The site on this Micrococcales oxidoreductase posed a mixed chemical problem. A valine and a phenylalanine sat on loops among arginines and glutamates, so a binder had to cover nonpolar surface while accommodating charged groups that prefer water.

Target sequence: MLAHFRDFERTRVGVEAYIEPATNVTGSTMVLVDFQGEWTRRAIPDHAAGMSLAKDLGIPYYDINLTGYPQRMRDWNTRQRIERERRSRGEP

Starting minibinder, 94 residues: SPPLSEDEIMRELKAAKRAASDAEETGEFDAKALVAGGRAMLRIAKQLGVDVLVDEANADVDPDTATREELKRVIEFIFAAINVILRRLRALRQ

Folding the sequences together gives this model.
């Protein structure tokens, strides 16, 4: 978990953290999102662990219930879906 | 020469960030990588019309003769430039 997030942050620019609180059926998670909107998601012990990890990485962090996810993340997902479909059809 | 594409800009930002971060983490300064990173940041900032808010002379360093103090200023310039460049790129996407 920590090594994965550290590697993501070191290899990218403009990384920000988004923390999802636990629910009745899921534990807390943290999502890192880079400048281009690519993202990675891992379970975390609790909200405080997410904040501590973001501070150790030197990046801003947000509570997803207050901010929502950034538009660049949705745009990234759309671009990846379109590119995957093009490769499936054999287009150059 | 032609302006850098967004992909080329992103590669240069990542390379400069890695050089500066490695220097801070290890204490071992790769002068060639740091100076190349600083010069790339200056080129990108000029292409995008942004002010780095740190003296651009910090990036004007000879890697073969650079002192440790000069390389520390290059590191400062790299981090400041990345922040401003990313802010400009985000604004251009509006």
């Amino acid at each position: 978990m920590l090594a994965h997030f550290r590697d993501f942050e070191r290899t990218r620019v403009g990384v920000e953290a988004y923390i999802e609180p636990a629910t009745n059926v899921t534990g807390s998670t943290m999502v890192l999102v880079d400048f281009q909107g690519e993202w990675t998601r891992r379970a975390i012990p609790d909200h405080a662990a997410g904040m501590s990890l973001a501070k150790d990485l030197g990046i801003p962090y947000y509570d997803i219930n207050l901010t929502g996810y950034p538009q660049r993340m949705r745009d990234w997902n759309t671009r990846q879906r379109i590119e995957r479909e093009r490769r499936s059809r054999g287009e150059p | 020469s032609p302006p850098l594409s967004e992909d080329e800009i992103m590669r240069e930002l990542k390379a400069a960030k890695r050089a500066a971060s490695d220097a801070e983490e290890t204490g071992e300064f790769d002068a060639k990588a740091l100076v190349a990173g600083g010069r790339a940041m200056l080129r990108i900032a000029k292409q995008l019309g942004v002010d780095v808010l740190v003296d651009e002379a910090n990036a004007d360093v000879d890697p073969d003769t650079a002192t440790r103090e000069e390389l520390k200023r290059v590191i400062e310039f790299i981090f400041a430039a990345i922040n401003v460049i990313l802010r400009r790129l985000r604004a251009l996407r509006q």

Every structure and binding outcome here came from computation, and nothing was measured. Binder helix 1 lay against target E9, R10, R12, V13, F35 and Q36, while helix 4 met target V13 and F35. Each design was made from the reference, meaning the best binder so far, initially the starting sequence.

## Design 1

R18Q replaced a helix 1 arginine near the like-charged target R10, and L89K a helix 4 leucine resting on target F35. Predicted binding fell far below the reference. No reliable complex emerged. Placing a charge against the aromatic ring may have outweighed any relief of repulsion.

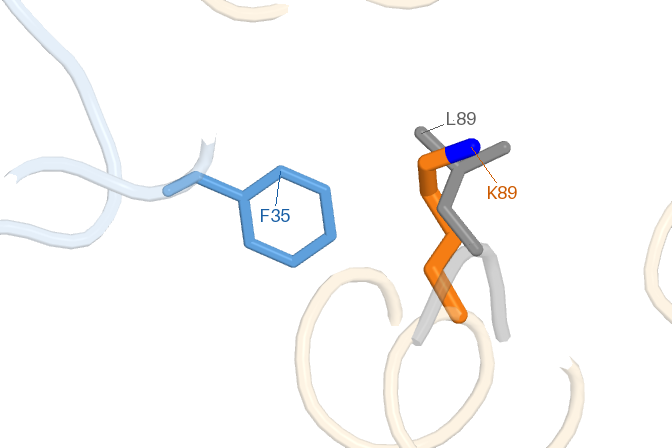
L89K is shown beside target F35, with the old side chain gray, the new one orange and the target blue. Only one of the repeated predictions is pictured each time, with dashes for its possible hydrogen bonds; some don't hold up in repeat predictions, and the text doesn't count them.

## Design 2

K14V, R18A and L86T came together. K14 had grazed target T11, V13 and Q36, R18 lay near target R10, and L86 covered target V13 and F35. The mutations shifted modelled binding very unfavorably. The binder's placement became uncertain, perhaps because the smaller, polar threonine covered the nonpolar patch poorly.

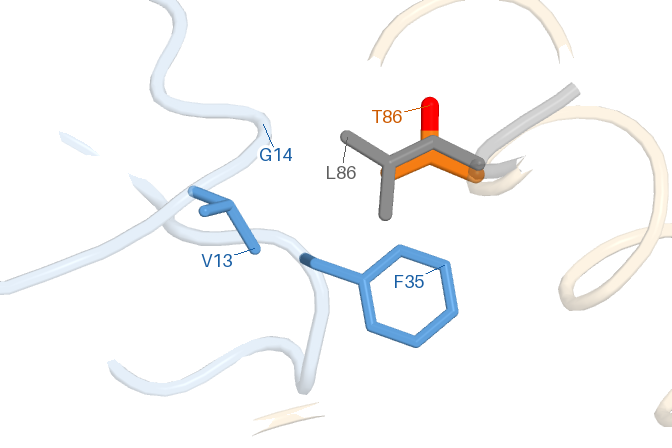
L86T is shown with target V13, G14 and F35.

## Design 3

M10T changed a methionine lying against target F35 and Q36, and R93Y an arginine that contacted target F35 and hydrogen-bonded to its backbone. The complex was predicted to be looser than with the reference. Its geometry was unresolved, and either mutation could have weakened the hold around that phenylalanine.

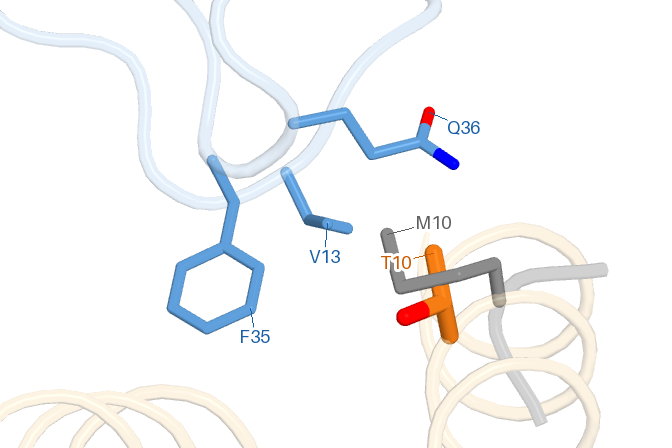
M10T is shown with target V13, F35 and Q36.

## Design 4

L13F and L89T altered leucines touching target V13 and F35, respectively. Here the pair sharply lowered predicted binding. Without a dependable structure, crowding at position 13 and lost nonpolar contact at 89 both remained plausible.

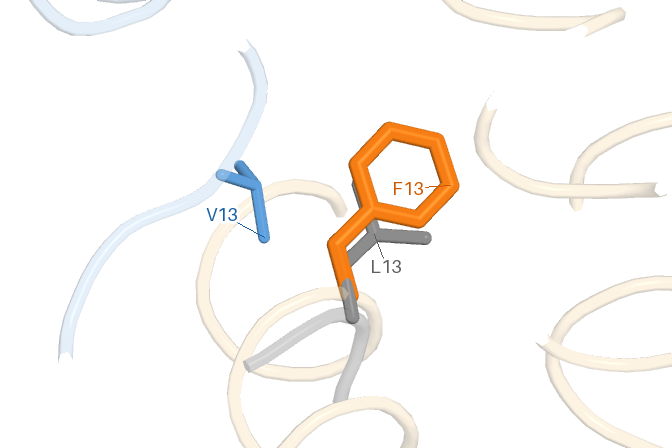
L13F is shown with target V13.

## Design 5

K17E reversed the charge of a lysine that formed a salt bridge with target E9 and hydrogen bonds to the backbone of target E9 and R12. L86W enlarged the leucine over target V13 and F35. This binder was expected to bind less avidly than the reference. It found no convincing position, possibly through repulsion between glutamates or the bulk of tryptophan.

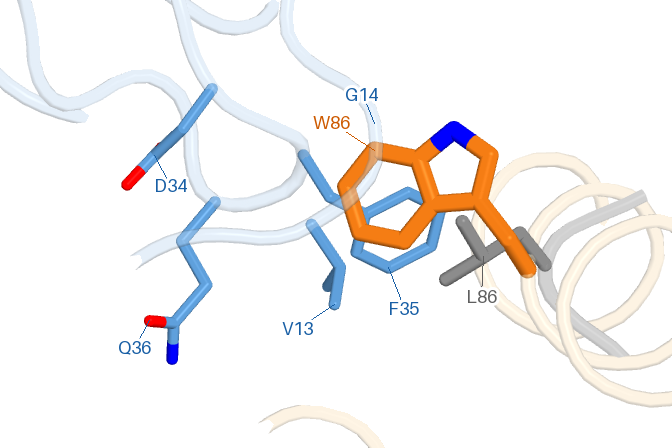
L86W is overlaid on the reference pose with target V13, G14, D34, F35 and Q36.

## Design 6

L13Y replaced the leucine on target V13, and D22N neutralized an aspartate paired with target R10. The prediction placed this design far below the reference. Its contacts could not be assigned, but both aromatic replacements at 13 had now accompanied large losses, hinting at limited room.

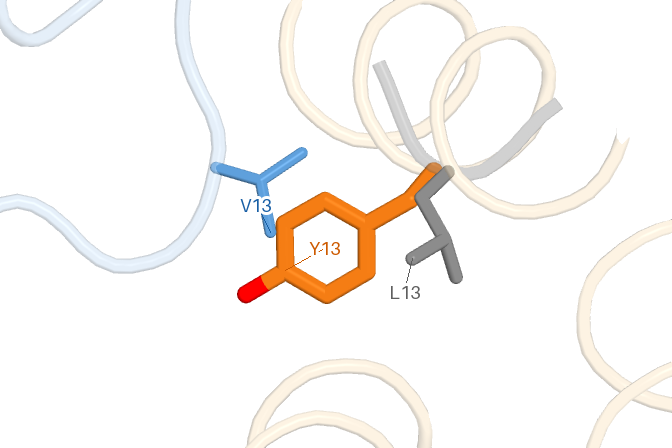
L13Y is shown with target V13.

## Design 7

On helix 1, S21L replaced a serine with no consistent target contact, and E25D shortened a glutamate that lay against target R10 in a salt bridge. Together they shifted predicted binding favorably, and this became the reference. L21 now leaned on target R10 while D25 kept the salt bridge. K17 lost its contact with target V13, and R90 no longer sat near target R72. The pair probably suited both parts of an arginine, with leucine along the hydrocarbon stem and aspartate at the charged tip.

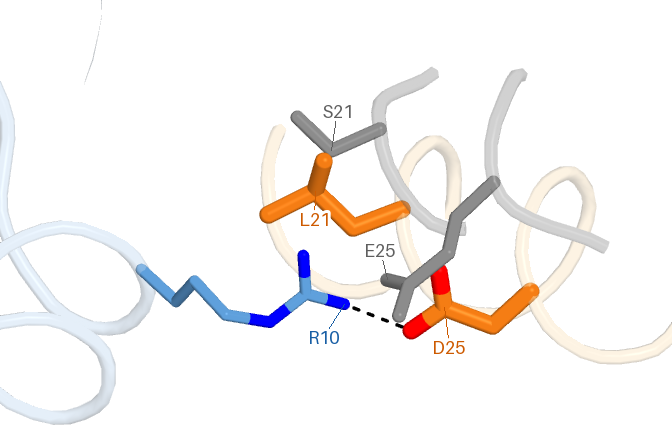
E25D and S21L are shown with target R10.

## Design 8

M10V and R93Y changed two residues touching target F35, while K17W replaced the lysine engaging target E9, R10 and R12. The modelled complex was likely much looser than with the reference. No trustworthy arrangement was found. Tryptophan's inability to form the lysine's salt bridge was one possible cause.

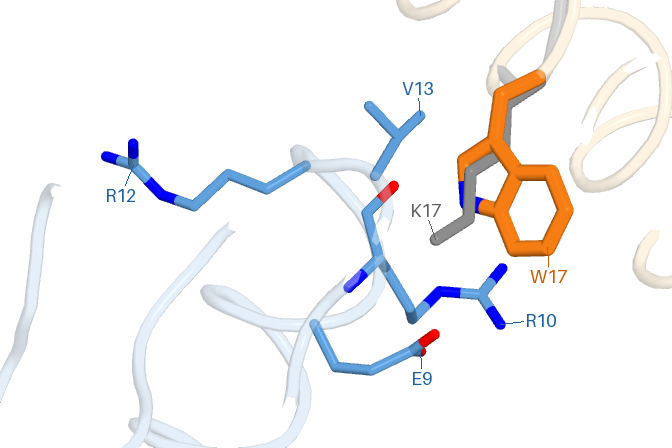
K17W is overlaid on the reference pose with target E9, R10, R12 and V13.

## Design 9

K17R exchanged that same lysine for another cation, and L21I reshaped the leucine on target R10. Here computed binding dropped steeply. R17 kept the salt bridge and backbone hydrogen bonds but no longer lay against target R10, which I21 only brushed. Reduced packing around that arginine may explain why such conservative mutations cost so much.

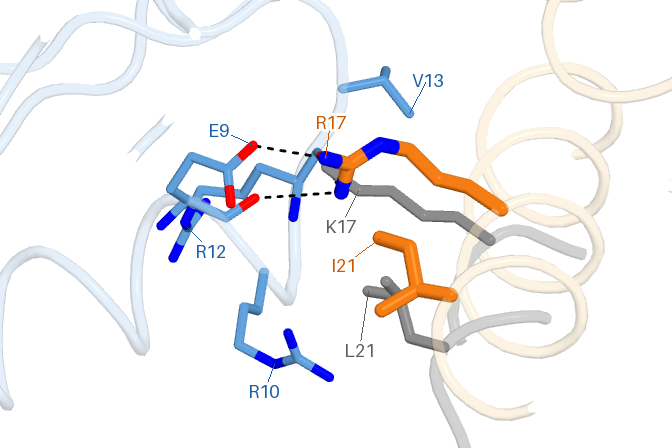
K17R and L21I are shown with target E9, R10, R12 and V13.

## Design 10

M10I altered the contact with target F35 and Q36, L21V the contact with target R10, and L53E a loop residue with no steady target partner. The binder was predicted to bind about as avidly as the reference, which was kept. I10 additionally reached target V13, V21 still met target R10, and E53 stayed unengaged. Small gains and losses may have cancelled.

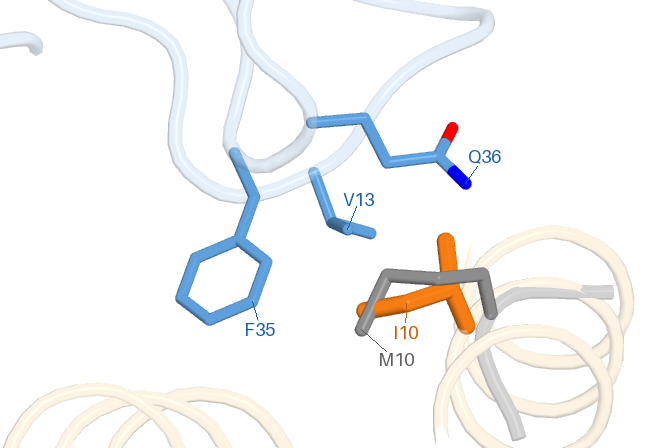
M10I is shown with target V13, F35 and Q36.

## Design 11

M10I was paired with K14R. In the reference, M10 touched target F35 and Q36, while K14 lay against target R12 and hydrogen-bonded to target Q36. Predicted binding came out above the reference, and both mutations were carried forward. I10 and R14 each gained contact with target V13. R14 also bonded to the backbone of target T11, and D7 now bonded to target Q36. These additions plausibly outweighed the continuing repulsion from target R12.

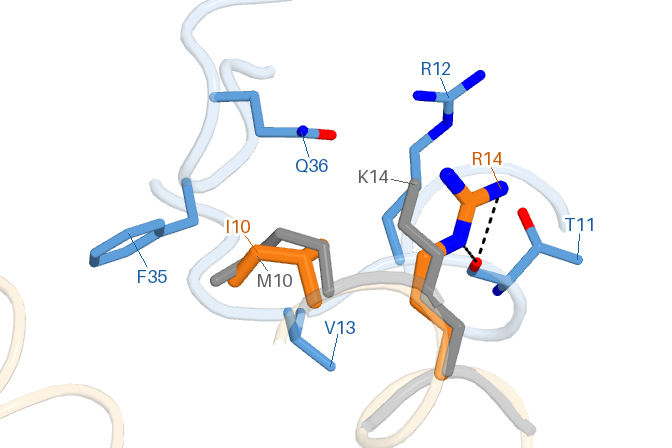
K14R and M10I are shown with target T11, R12, V13, F35 and Q36.

## Design 12

D7E lengthened the aspartate bonded to target Q36, and A57E changed a helix 3 residue outside the interface. They left modelled binding about where it was and were not kept. E7 only skimmed target Q36 and E57 found no partner, suggesting that the hydrogen bond mattered little.

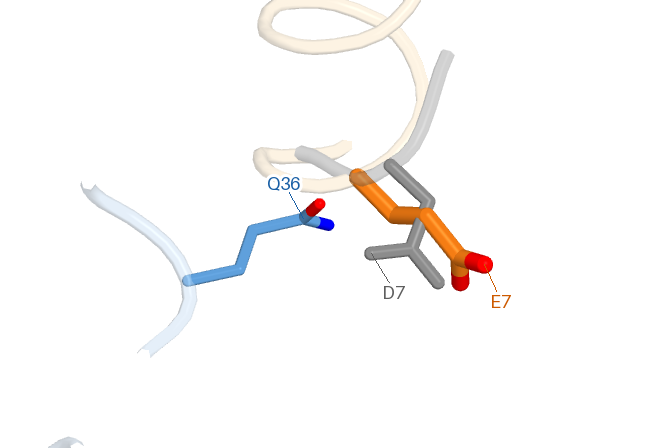
D7E is shown with target Q36.

## Design 13

K17Q, L21V and D25R changed three residues contacting target R10, including the lysine paired with target E9. The complex was expected to be far looser than with the reference. No clear binding mode remained. Valine had been tolerated at 21, so the likelier causes were the removal of salt bridges and a new cation facing target R10.

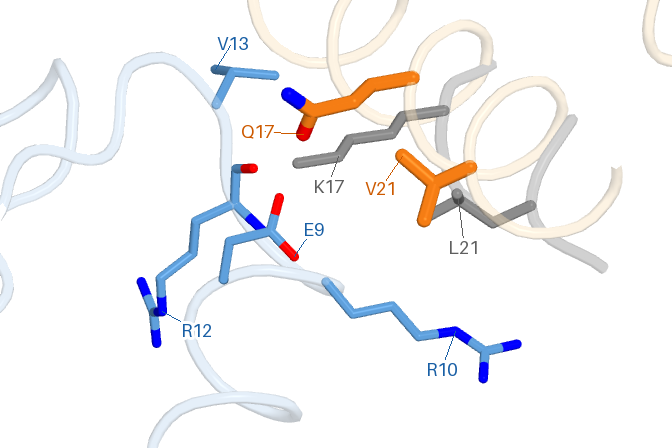
K17Q and L21V are shown with target E9, R10, R12 and V13.

## Design 14

K17Y replaced the partner of target E9, and L86E the leucine covering target V13 and F35. Here the mutations greatly lowered predicted binding. The interface could not be modelled reliably, though a lost ion pair and an acid facing nonpolar surface could each have hurt.

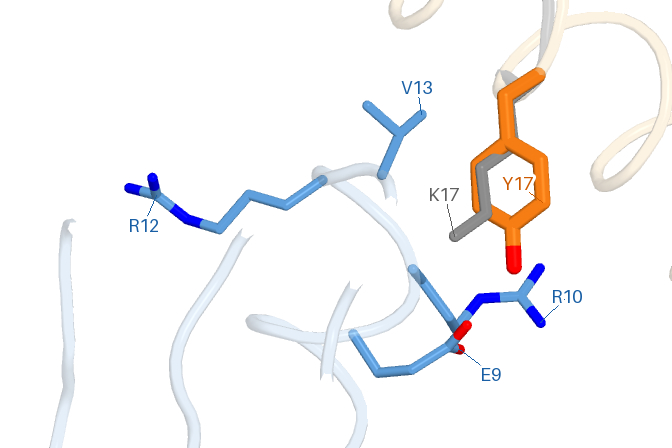
K17Y is overlaid on the reference pose with target E9, R10, R12 and V13.

## Design 15

L21V trimmed the leucine on target R10, and R93Q replaced the arginine bonded to the backbone of target F35. This binder was expected to bind about as avidly as the reference and did not replace it. V21 kept its contact, while Q93 hardly reached target F35. K17 regained target V13, and R90 again neared target R72. The R93 hydrogen bond therefore seemed dispensable here.

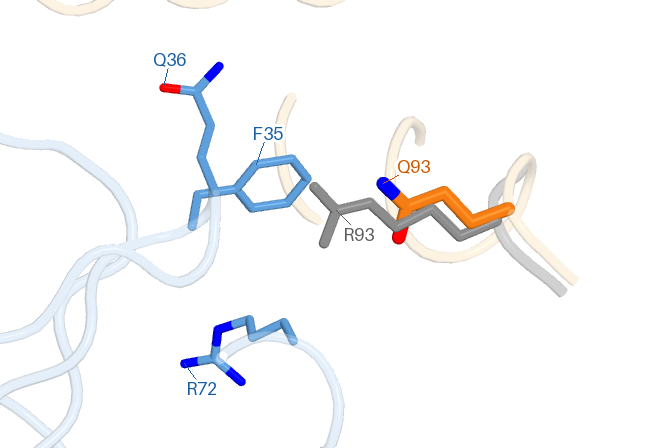
R93Q is shown with target F35, Q36 and R72.

## Design 16

R14L replaced the arginine contacting target T11, R12 and V13, and L86E the leucine on target V13 and F35. The calculation placed the pair far below the reference. L14 kept its packing but lost the backbone bond. E86 left target F35, touching target V13 and G14 and bonding to the latter's backbone. Elsewhere, E6 met target F35, R90 met target G14 and E16, and D7 lost target Q36. The new contacts apparently could not repay the lost ones or the cost of partly burying a charge.

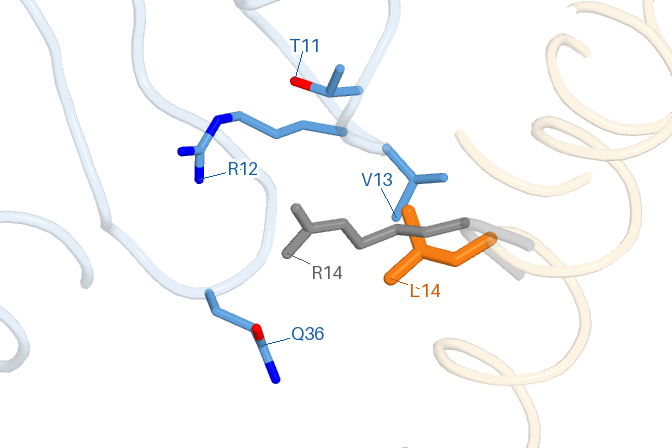
R14L is shown with target T11, R12, V13 and Q36.

## Design 17

R14E reversed the charge of the residue bonded to target T11, L21W enlarged the one on target R10, and R90H replaced a helix 4 arginine against target F35. Together they shifted computed binding strongly for the worse. With no credible structure the cause stayed open, although glutamate could not have donated arginine's hydrogen bond.

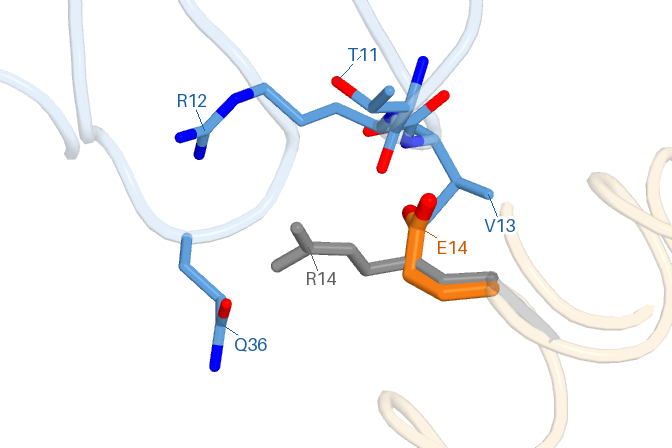
R14E is overlaid on the reference pose with target T11, R12, V13 and Q36.

## Design 18

I10Q put an amide where isoleucine met target V13, F35 and Q36. R14K restored lysine near target T11 and R12, and A57E again changed the noncontacting alanine. The predicted complex was much looser than with the reference. Its arrangement was uncertain, but K14 and E57 had each been tolerated before, making polarity at position 10 the leading suspect.

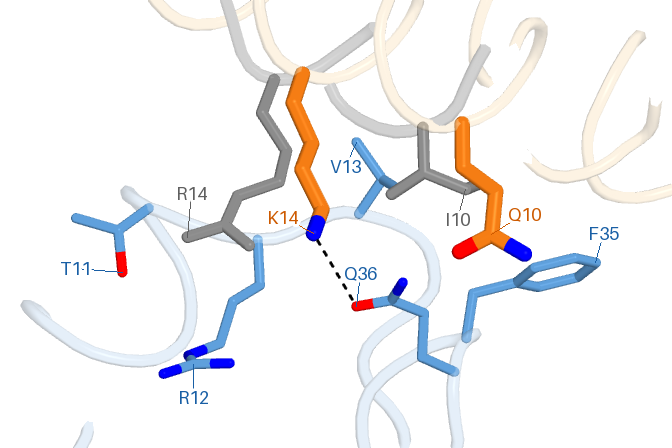
R14K and I10Q are shown with target T11, R12, V13, F35 and Q36.

## Design 19

D7E altered the partner of target Q36, while L89M and R90K changed two helix 4 residues lying on target F35. Here the mutations raised predicted binding, and all were kept. M89 stayed on target F35, K90 only brushed target E16 and F35, and E7 grazed target Q36. R93 came near the like-charged target R72. Flexible methionine may have fitted the ring better, but the contacts did not explain the gain, and no mutation was tested alone.

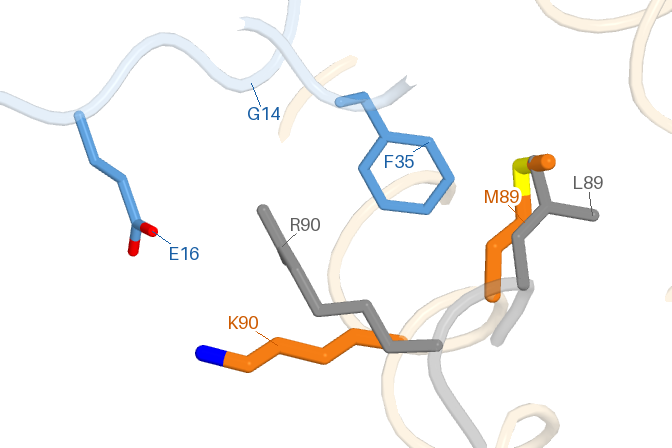
R90K and L89M are shown with target G14, E16 and F35.

## What the predictions favored

Design 19 was the best overall and was predicted to bind far better than the start. It carried D7E, M10I, K14R, S21L, E25D, L89M and R90K, and its interface was modelled with confidence.

Final sequence: SPPLSEEEIIRELRAAKRAALDAEDTGEFDAKALVAGGRAMLRIAKQLGVDVLVDEANADVDPDTATREELKRVIEFIFAAINVILRRMKALRQ

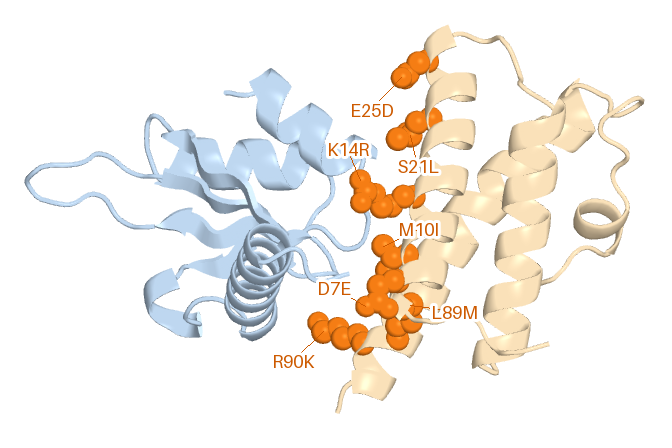
The final complex is shown with the target pale blue, the binder pale orange and side chains that differ from the start as orange spheres.

The predictions favored medium-sized nonpolar side chains over target V13 and F35, supplied by binder I10, L13, L86 and M89. Beside that patch, they favored cations able to donate hydrogen bonds to the target backbone: R14 to target T11, and K17 to target E9 and R12, with a salt bridge to the glutamate. Target R10 was best served by an aliphatic neighbor, L21, together with an acid, D25. Binder positions 7 and 93 seemed more forgiving, although tyrosine at 93 appeared only in poorer designs.

Because mutations always came in groups, what to avoid remained an inference. The predictions disfavored polar or charged residues at binder positions 10, 86 and 89, aromatic rings at 13, 21 and 86, leucine or glutamate at 14, and a cation at 25. Every design that replaced K17, even with arginine, was predicted to bind more weakly.